Target, LlaIC from Bacilli: MGFSYERLWELTLKRRINKTSLRDMAGITNSTLSRLSKDETVSMEALARLCEALQCQLEEIIEYKLENKDRVE

Starting binder, a 117-residue nanobody: QVQLQESGGGLVQAGGSLRLSCAASGSTSGIDMMGWYRQAPGKQRELVAVIADDHTYLADSVKGRFTISRDNAKNTVYLQMDSLRPEDTAVYYCNAQVALYIPEDYWGQGTQVTVSS

Predicted starting complex, target first:
Amino acid sequence: MGFSYERLWELTLKRRINKTSLRDMAGITNSTLSRLSKDETVSMEALARLCEALQCQLEEIIEYKLENKDRVE
Amino acid sequence: QVQLQESGGGLVQAGGSLRLSCAASGSTSGIDMMGWYRQAPGKQRELVAVIADDHTYLADSVKGRFTISRDNAKNTVYLQMDSLRPEDTAVYYCNAQVALYIPEDYWGQGTQVTVSS
Repeated sequence: MGFSYERLWELTLKRRINKTSLRDMAGITNSTLSRLSKDETVSMEALARLCEALQCQLEEIIEYKLENKDRVE
Repeated sequence: QVQLQESGGGLVQAGGSLRLSCAASGSTSGIDMMGWYRQAPGKQRELVAVIADDHTYLADSVKGRFTISRDNAKNTVYLQMDSLRPEDTAVYYCNAQVALYIPEDYWGQGTQVTVSS
């Protein structure tokens, strides 16, 4: 899978926001939180809620990695 | 209560390396995040690095030079500091956030890092 939420987690750690607090601030479900932790897809609405809760742009949350070196070797 | 003990500070020449350690003891089951702050004379304490689960954050001023990690026990956190510069001179404080119900921060006593030119 080419999606990565590493930027999201770096941002929350910078702000000292744990995952439970993030869930509550953004109004997302535990299922959505679990998918974020696994670099799985989430709805565009969930991404928007994260941006609003963190007052950030989408590129500060998600990226798509085209290279698959991490997955081949 | 959580107690934090830093070690590994000292005097080092610019370009050198140090590895700081922080061991947590006491009621450690609720520790959610651990990290390092530093405070240079006359300046505010600033965040250097944080680790939680598999995720890390490093301040821009130290990215590429410092690495934060923890051992298998998860109660000891390390700050590997490479390519040290005189401006990295500070007292380095370990921090732990316990987030079971109401987040609380715990601090170590600090360890001095001095980088000479």

The site comprised a helical face of the target, bearing Trp9, Leu13 and Lys14, and the adjoining loop from Arg16 to Asn18. Numbering is sequential along each chain, not by an antibody scheme; residues named here below 25 belong to the target, and the rest to the binder.

In the starting binder, Met33 of CDR1 lay against Leu13 and the loop. In CDR2, Val50 touched Leu13, Tyr57 covered Leu13 and Lys14, and His55 rested on Trp9 while hydrogen bonding to Glu6. Framework Leu47 also met Lys14. From CDR3, Asn95 hydrogen bonded to Arg16 and Asp105 formed a salt bridge with it. All structures and outcomes were computed, and none was tested by experiment.

## Variant 1

Ala52→Asp + Asp105→Asn moved predicted binding upward. Ala52 had only grazed target Leu13, whereas Asp52 packed against it and formed a salt bridge with Lys19, as binder Asp54 now did too. Asn105 gave up the salt bridge to target Arg16. The acidic pair at Lys19 plausibly outweighed that loss, although the changes were not tested separately. Both were carried forward.

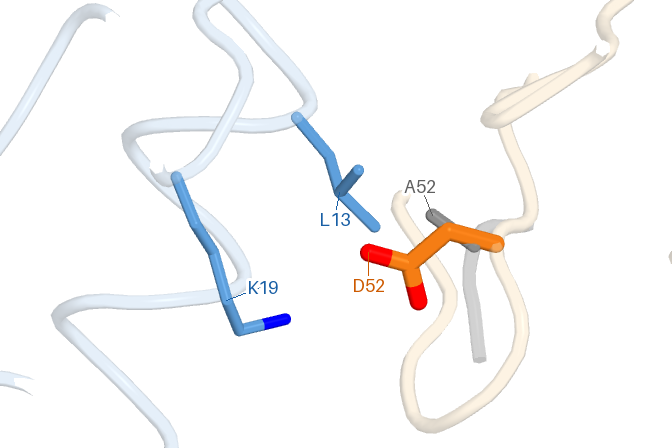
Ala52→Asp beside target Leu13 and Lys19, with the old side chain gray, the new one orange and the target residues blue. Here and below, any dashes link polar atoms that lie close in one sampled model; the text follows the consensus of the predictions, so the two can differ.

## Variant 2

With His55→Thr + Ala96→Asp, the binder's predicted hold loosened greatly, and no reliable pose emerged. Threonine offers less surface to target Trp9 than the histidine ring did, while Asp96 put a charge where alanine had only brushed target Arg16. Either could have been responsible.

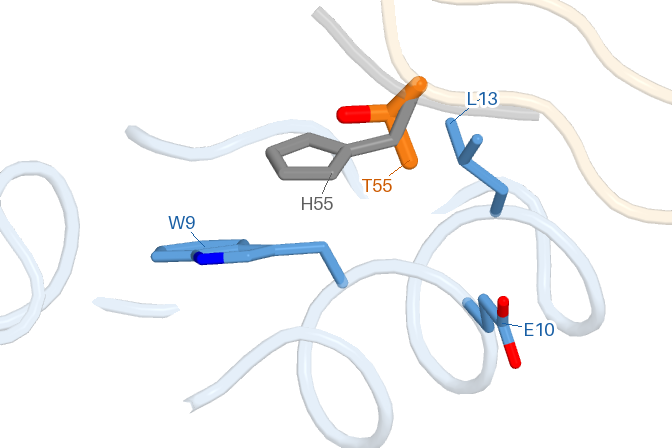
His55→Thr near target Trp9, Glu10 and Leu13, with the variant laid onto the earlier pose.

## Variant 3

The Gly35→Leu + Tyr57→Asp variant was predicted to bind far worse than the running best. It could not be placed confidently. Aspartate removed the ring covering target Leu13 and Lys14, and leucine added bulk at a position with no steady target contact, possibly disturbing the binder itself.

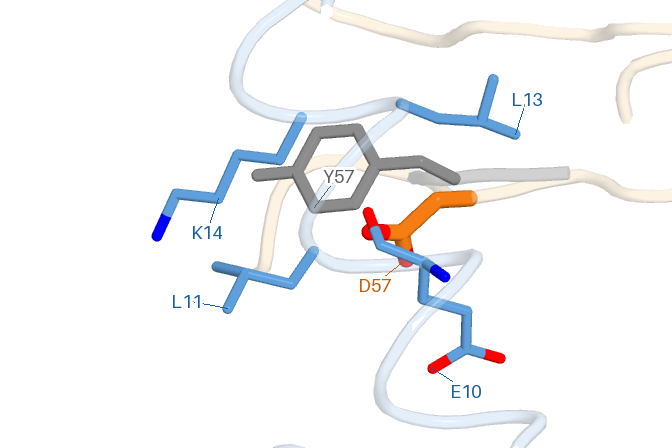
Tyr57→Asp near target Glu10, Leu13 and Lys14, with the variant laid onto the earlier pose.

## Variant 4

Gly35→Thr + Val50→Ile sent predicted binding sharply downward, leaving the pose uncertain. Val50 had fitted against target Leu13 and Arg16. Isoleucine is similarly hydrophobic but larger, so crowding at position 50, at position 35 or at both is a reasonable inference.

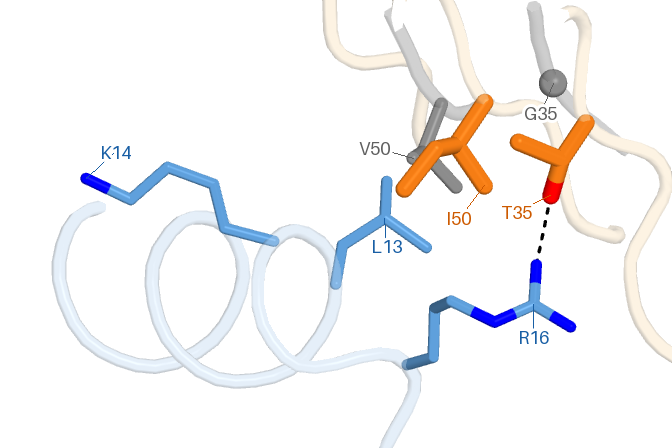
Val50→Ile and Gly35→Thr beside target Leu13, Lys14 and Arg16.

## Variant 5

With Ala99→Pro + Asn105→Asp, the modelled hold loosened. Asp105 restored the salt bridge to target Arg16, and Pro99, like alanine, hardly met Asn18. However, binder Asp32 lost a hydrogen bond to Asn18, and Val50 lost its contact with Arg16. Proline may have constrained CDR3 unfavorably; whatever the cause, regaining a salt bridge did not ensure a better design.

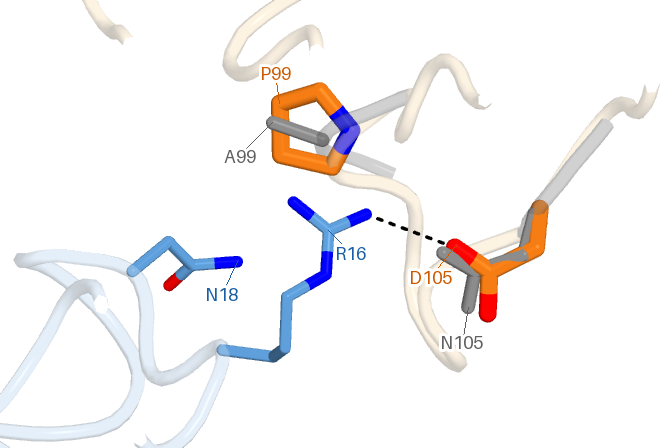
Asn105→Asp and Ala99→Pro beside target Arg16 and Asn18.

## Variant 6

Asp32→Glu + His55→Lys gave a far worse predicted binder than the running best. The longer Glu32 traded a hydrogen bond to target Asn18 for one to Thr20, and Lys55 still lay on Trp9. Some contacts formed elsewhere, but CDR2 lost those of Val50 with Arg16, Asp52 with Leu13 and Asp54 with Lys19. A new positive charge near the acidic pair may have unsettled this loop.

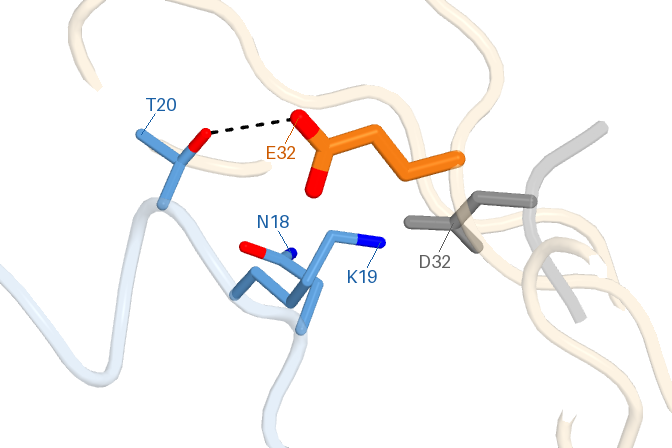
Asp32→Glu beside target Asn18, Lys19 and Thr20.

## Variant 7

Tyr57→Asn alone drove predicted binding steeply downward, with no dependable pose. This isolated the importance of the tyrosine. Its broad ring can cover both target Leu13 and the hydrocarbon stem of Lys14, which a short polar amide probably cannot.

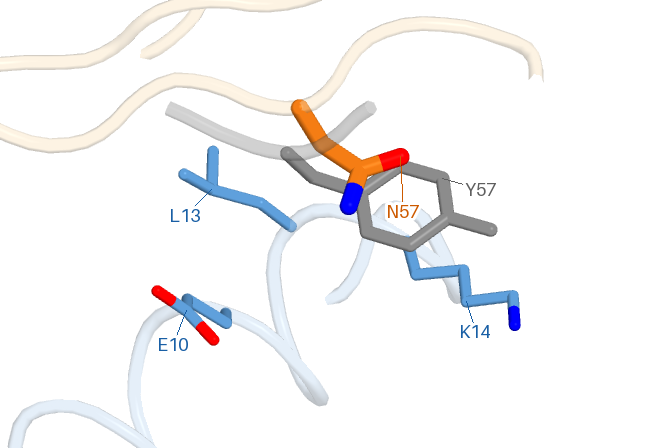
Tyr57→Asn beside target Glu10, Leu13 and Lys14.

## Variant 8

With His55→Val + Tyr57→Gln, the expected hold weakened greatly, and the binder found no convincing placement. Both rings that had lain along target Trp9, Leu13 and Lys14 were gone. Glutamine is longer than asparagine, but it too lacks a broad nonpolar face.

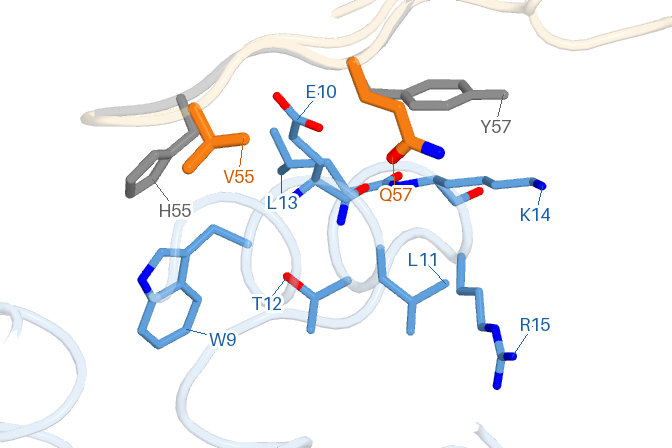
Tyr57→Gln and His55→Val along target Trp9 to Arg15, with the variant laid onto the earlier pose.

## Variant 9

The Asp52→Glu + Asp54→Thr variant was predicted to bind about as well as the running best. Both salt bridges to target Lys19 disappeared, but Glu52 packed against Asn18 and Lys19 and hydrogen bonded to the latter's backbone. Binder Asp53 took over the charge pairing, and His55 gained hydrogen bonds to Trp9 and Lys19. These replacements apparently compensated, but the changes were not kept.

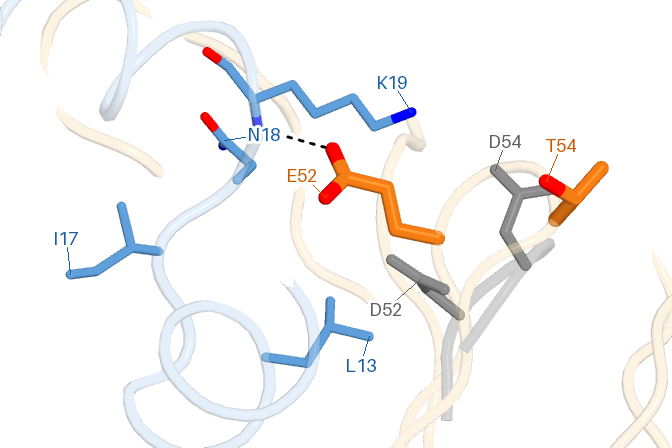
Asp52→Glu and Asp54→Thr beside target Leu13, Ile17, Asn18 and Lys19.

## Variant 10

Ala99→Gly shifted predicted binding upward. Neither residue did more than graze target Asn18, but the neighbors gained contacts: the backbone of binder Leu100 hydrogen bonded to Asn18, and Tyr101 settled on Thr20, while Asp32 lost its bond to Asn18. Glycine's backbone freedom probably let CDR3 fit more closely. The change joined the running best.

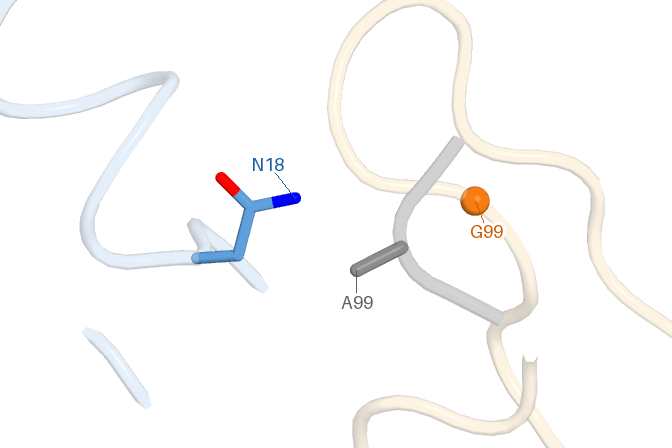
Ala99→Gly beside target Asn18.

## Variant 11

With His55→Met + Tyr57→Asp, the computed hold loosened severely, and no pose was trustworthy. Methionine could in principle pack against target Trp9, as histidine had. Aspartate, however, replaced the ring over Leu13 and Lys14 with a charge that nearby target Glu10 might repel.

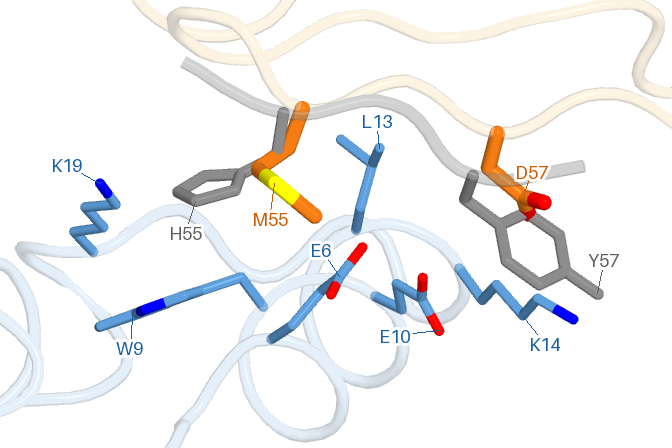
Tyr57→Asp and His55→Met near target Trp9, Glu10, Leu13 and Lys14.

## Variant 12

Tyr57→Gly + Tyr101→Leu made a much poorer predicted binder than the running best. Gly57 scarcely reached target Leu13, and Leu101 only brushed Thr20. A new salt bridge from binder Lys63 to Glu10 and a hydrogen bond from Asn105 to Arg16 seemingly could not replace the lost aromatic packing.

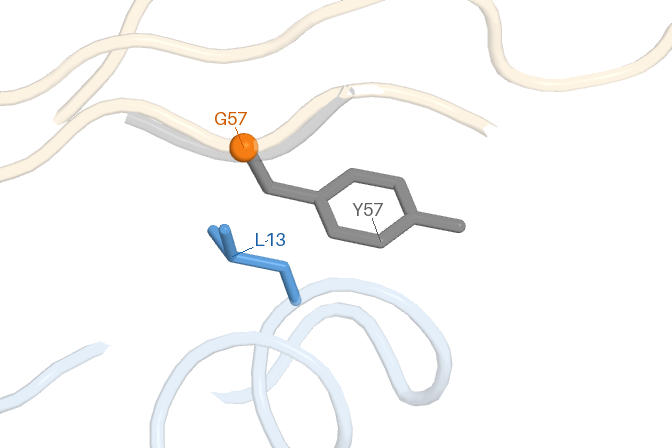
Tyr57→Gly beside target Leu13, with the old binder laid onto the new pose.

## Variant 13

Met33→Tyr + Thr56→Phe turned predicted binding sharply downward and left no credible pose. Flexible Met33 had fitted among target Leu13, Arg16 and Asn18, while Thr56 had lightly touched Glu10 and Leu13. A rigid ring may have been too bulky at either position.

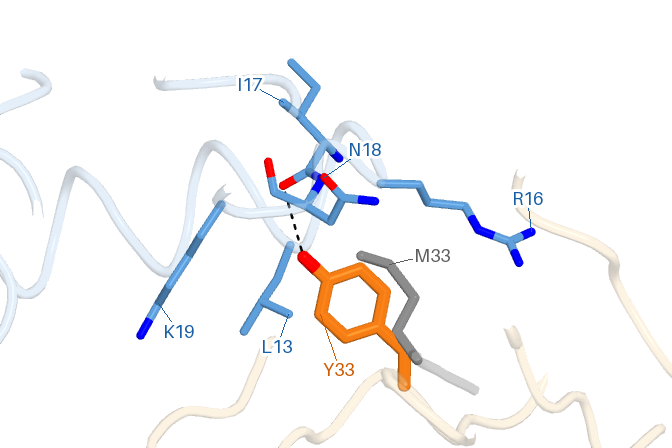
Met33→Tyr beside target Leu13 and Arg16 to Lys19.

## Variant 14

With Thr56→Gln + Tyr57→Gly, the modelled hold slackened greatly. Position 56 stayed marginal, and Gly57 merely skimmed the surface that tyrosine had covered. Binder Asp60 and Lys63 formed salt bridges with target Lys14 and Glu10, respectively, and the Leu58 backbone hydrogen bonded to Lys14. Again, polar contacts appeared a poor substitute for the ring.

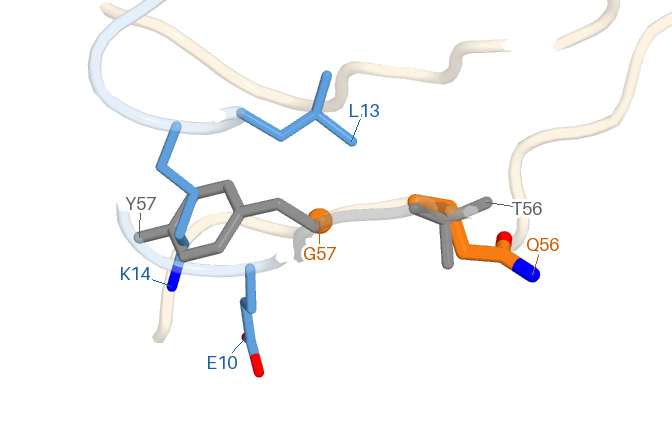
Tyr57→Gly and Thr56→Gln beside target Glu10, Leu13 and Lys14.

## Variant 15

The Val50→Phe variant was predicted to bind far worse than the running best. Valine had contacted both target Leu13 and Arg16, whereas phenylalanine kept only Arg16. This single change suggests a space suited to a small side chain, consistent with the earlier variant containing Ile50.

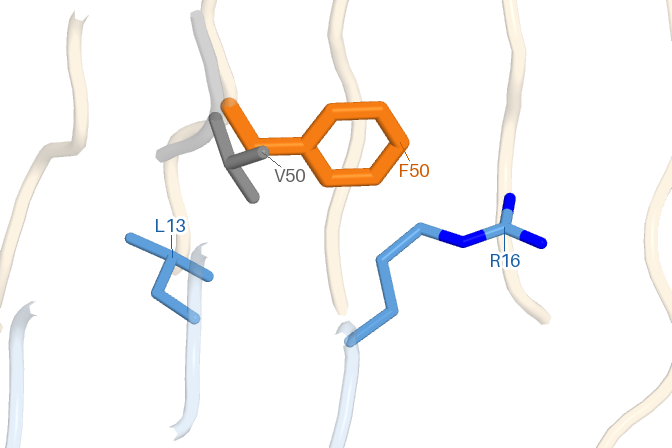
Val50→Phe beside target Leu13 and Arg16.

## Variant 16

Tyr57→Asp + Asn95→Leu took predicted binding steeply downward, with the pose unresolved. Besides losing the ring over target Leu13 and Lys14, the binder lost the amide that had hydrogen bonded to Arg16. Since replacing Tyr57 alone had been so damaging, the cost of Leu95 could not be judged.

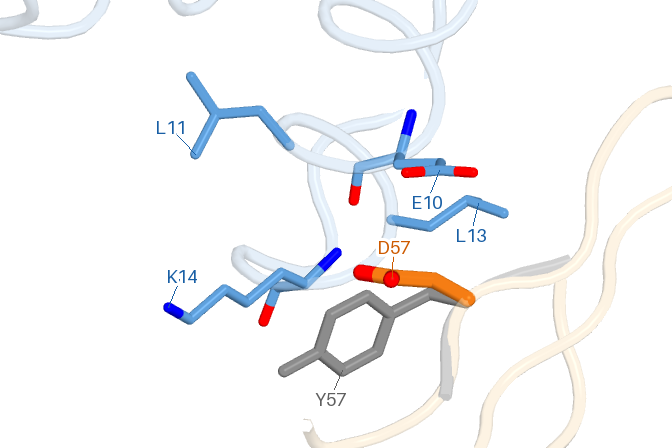
Tyr57→Asp near target Glu10, Leu13 and Lys14, with the variant laid onto the earlier pose.

## Variant 17

With Gly30→Leu + Met33→Gln, the predicted hold tightened. Gln33 kept methionine's packing against target Leu13 and Arg16, though not Asn18, and added hydrogen bonds to Arg16 and the Ile17 backbone. A similarly slender side chain with a polar tip seems well suited to this loop. Position 30 made no steady target contact before or after, but an indirect contribution could not be excluded. Both changes were carried forward.

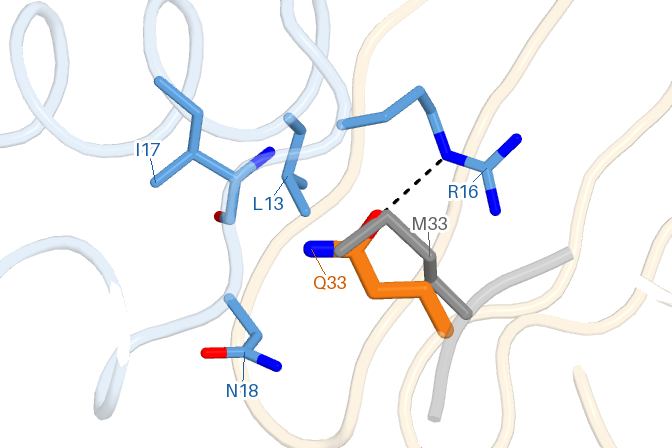
Met33→Gln beside target Leu13, Arg16, Ile17 and Asn18.

## Variant 18

Asp54→Ser + Tyr57→Glu yielded a far worse predicted binder than the running best, without a reliable pose. Serine removed a charge partner of target Lys19. Glutamate might have paired with Lys14, but probably could not cover Leu13 as tyrosine had.

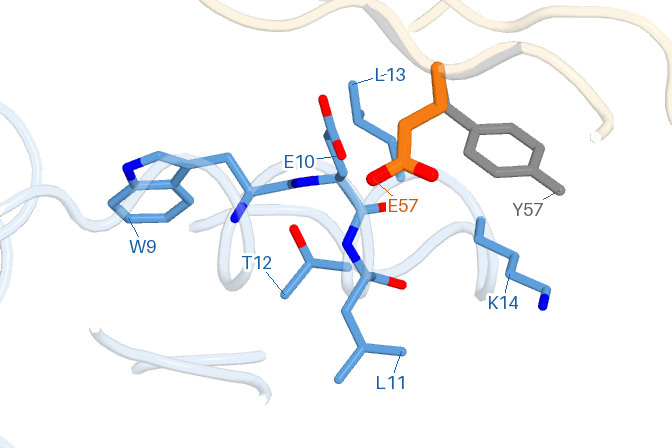
Tyr57→Glu along target Trp9 to Lys14, with the variant laid onto the earlier pose.

## The final design

Variant 17 was the best overall and was predicted to bind far better than the start. It carried Gly30→Leu + Met33→Gln + Ala52→Asp + Ala99→Gly + Asp105→Asn, and its interface was modelled with confidence.

Final sequence: QVQLQESGGGLVQAGGSLRLSCAASGSTSLIDQMGWYRQAPGKQRELVAVIDDDHTYLADSVKGRFTISRDNAKNTVYLQMDSLRPEDTAVYYCNAQVGLYIPENYWGQGTQVTVSS

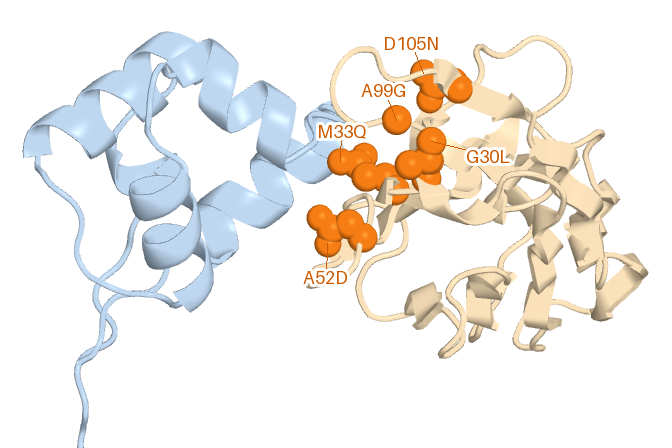
The final complex, with the target pale blue, the binder pale orange and the side chains that differ from the start as orange spheres.

The predictions favor a closely fitted nonpolar patch on the target helix. Binder Tyr57 spanned Leu13 and Lys14, supported by compact Val50 at Leu13, Leu47 at Lys14 and His55 at Trp9. Every replacement of Tyr57 fared far worse, although no other aromatic residue was tried. So did every variant that enlarged position 50 or 35 or replaced His55, with the caution that positions 35 and 55 were never changed alone.

Around this patch, the predictions favor polar partners. Target Arg16 made hydrogen bonds with binder Gln33, Tyr37 and Asn95, and through its backbone with Gln97, without needing a salt bridge from position 105. Target Lys19 suited acidic side chains in CDR2, here Asp52 and Asp54, with some latitude in their placement. A flexible Gly99 appeared to bring the Leu100 backbone to target Asn18 and Tyr101 to Thr20. The main things to avoid are extra bulk near target Leu13 and the exchange of aromatic packing for peripheral salt bridges.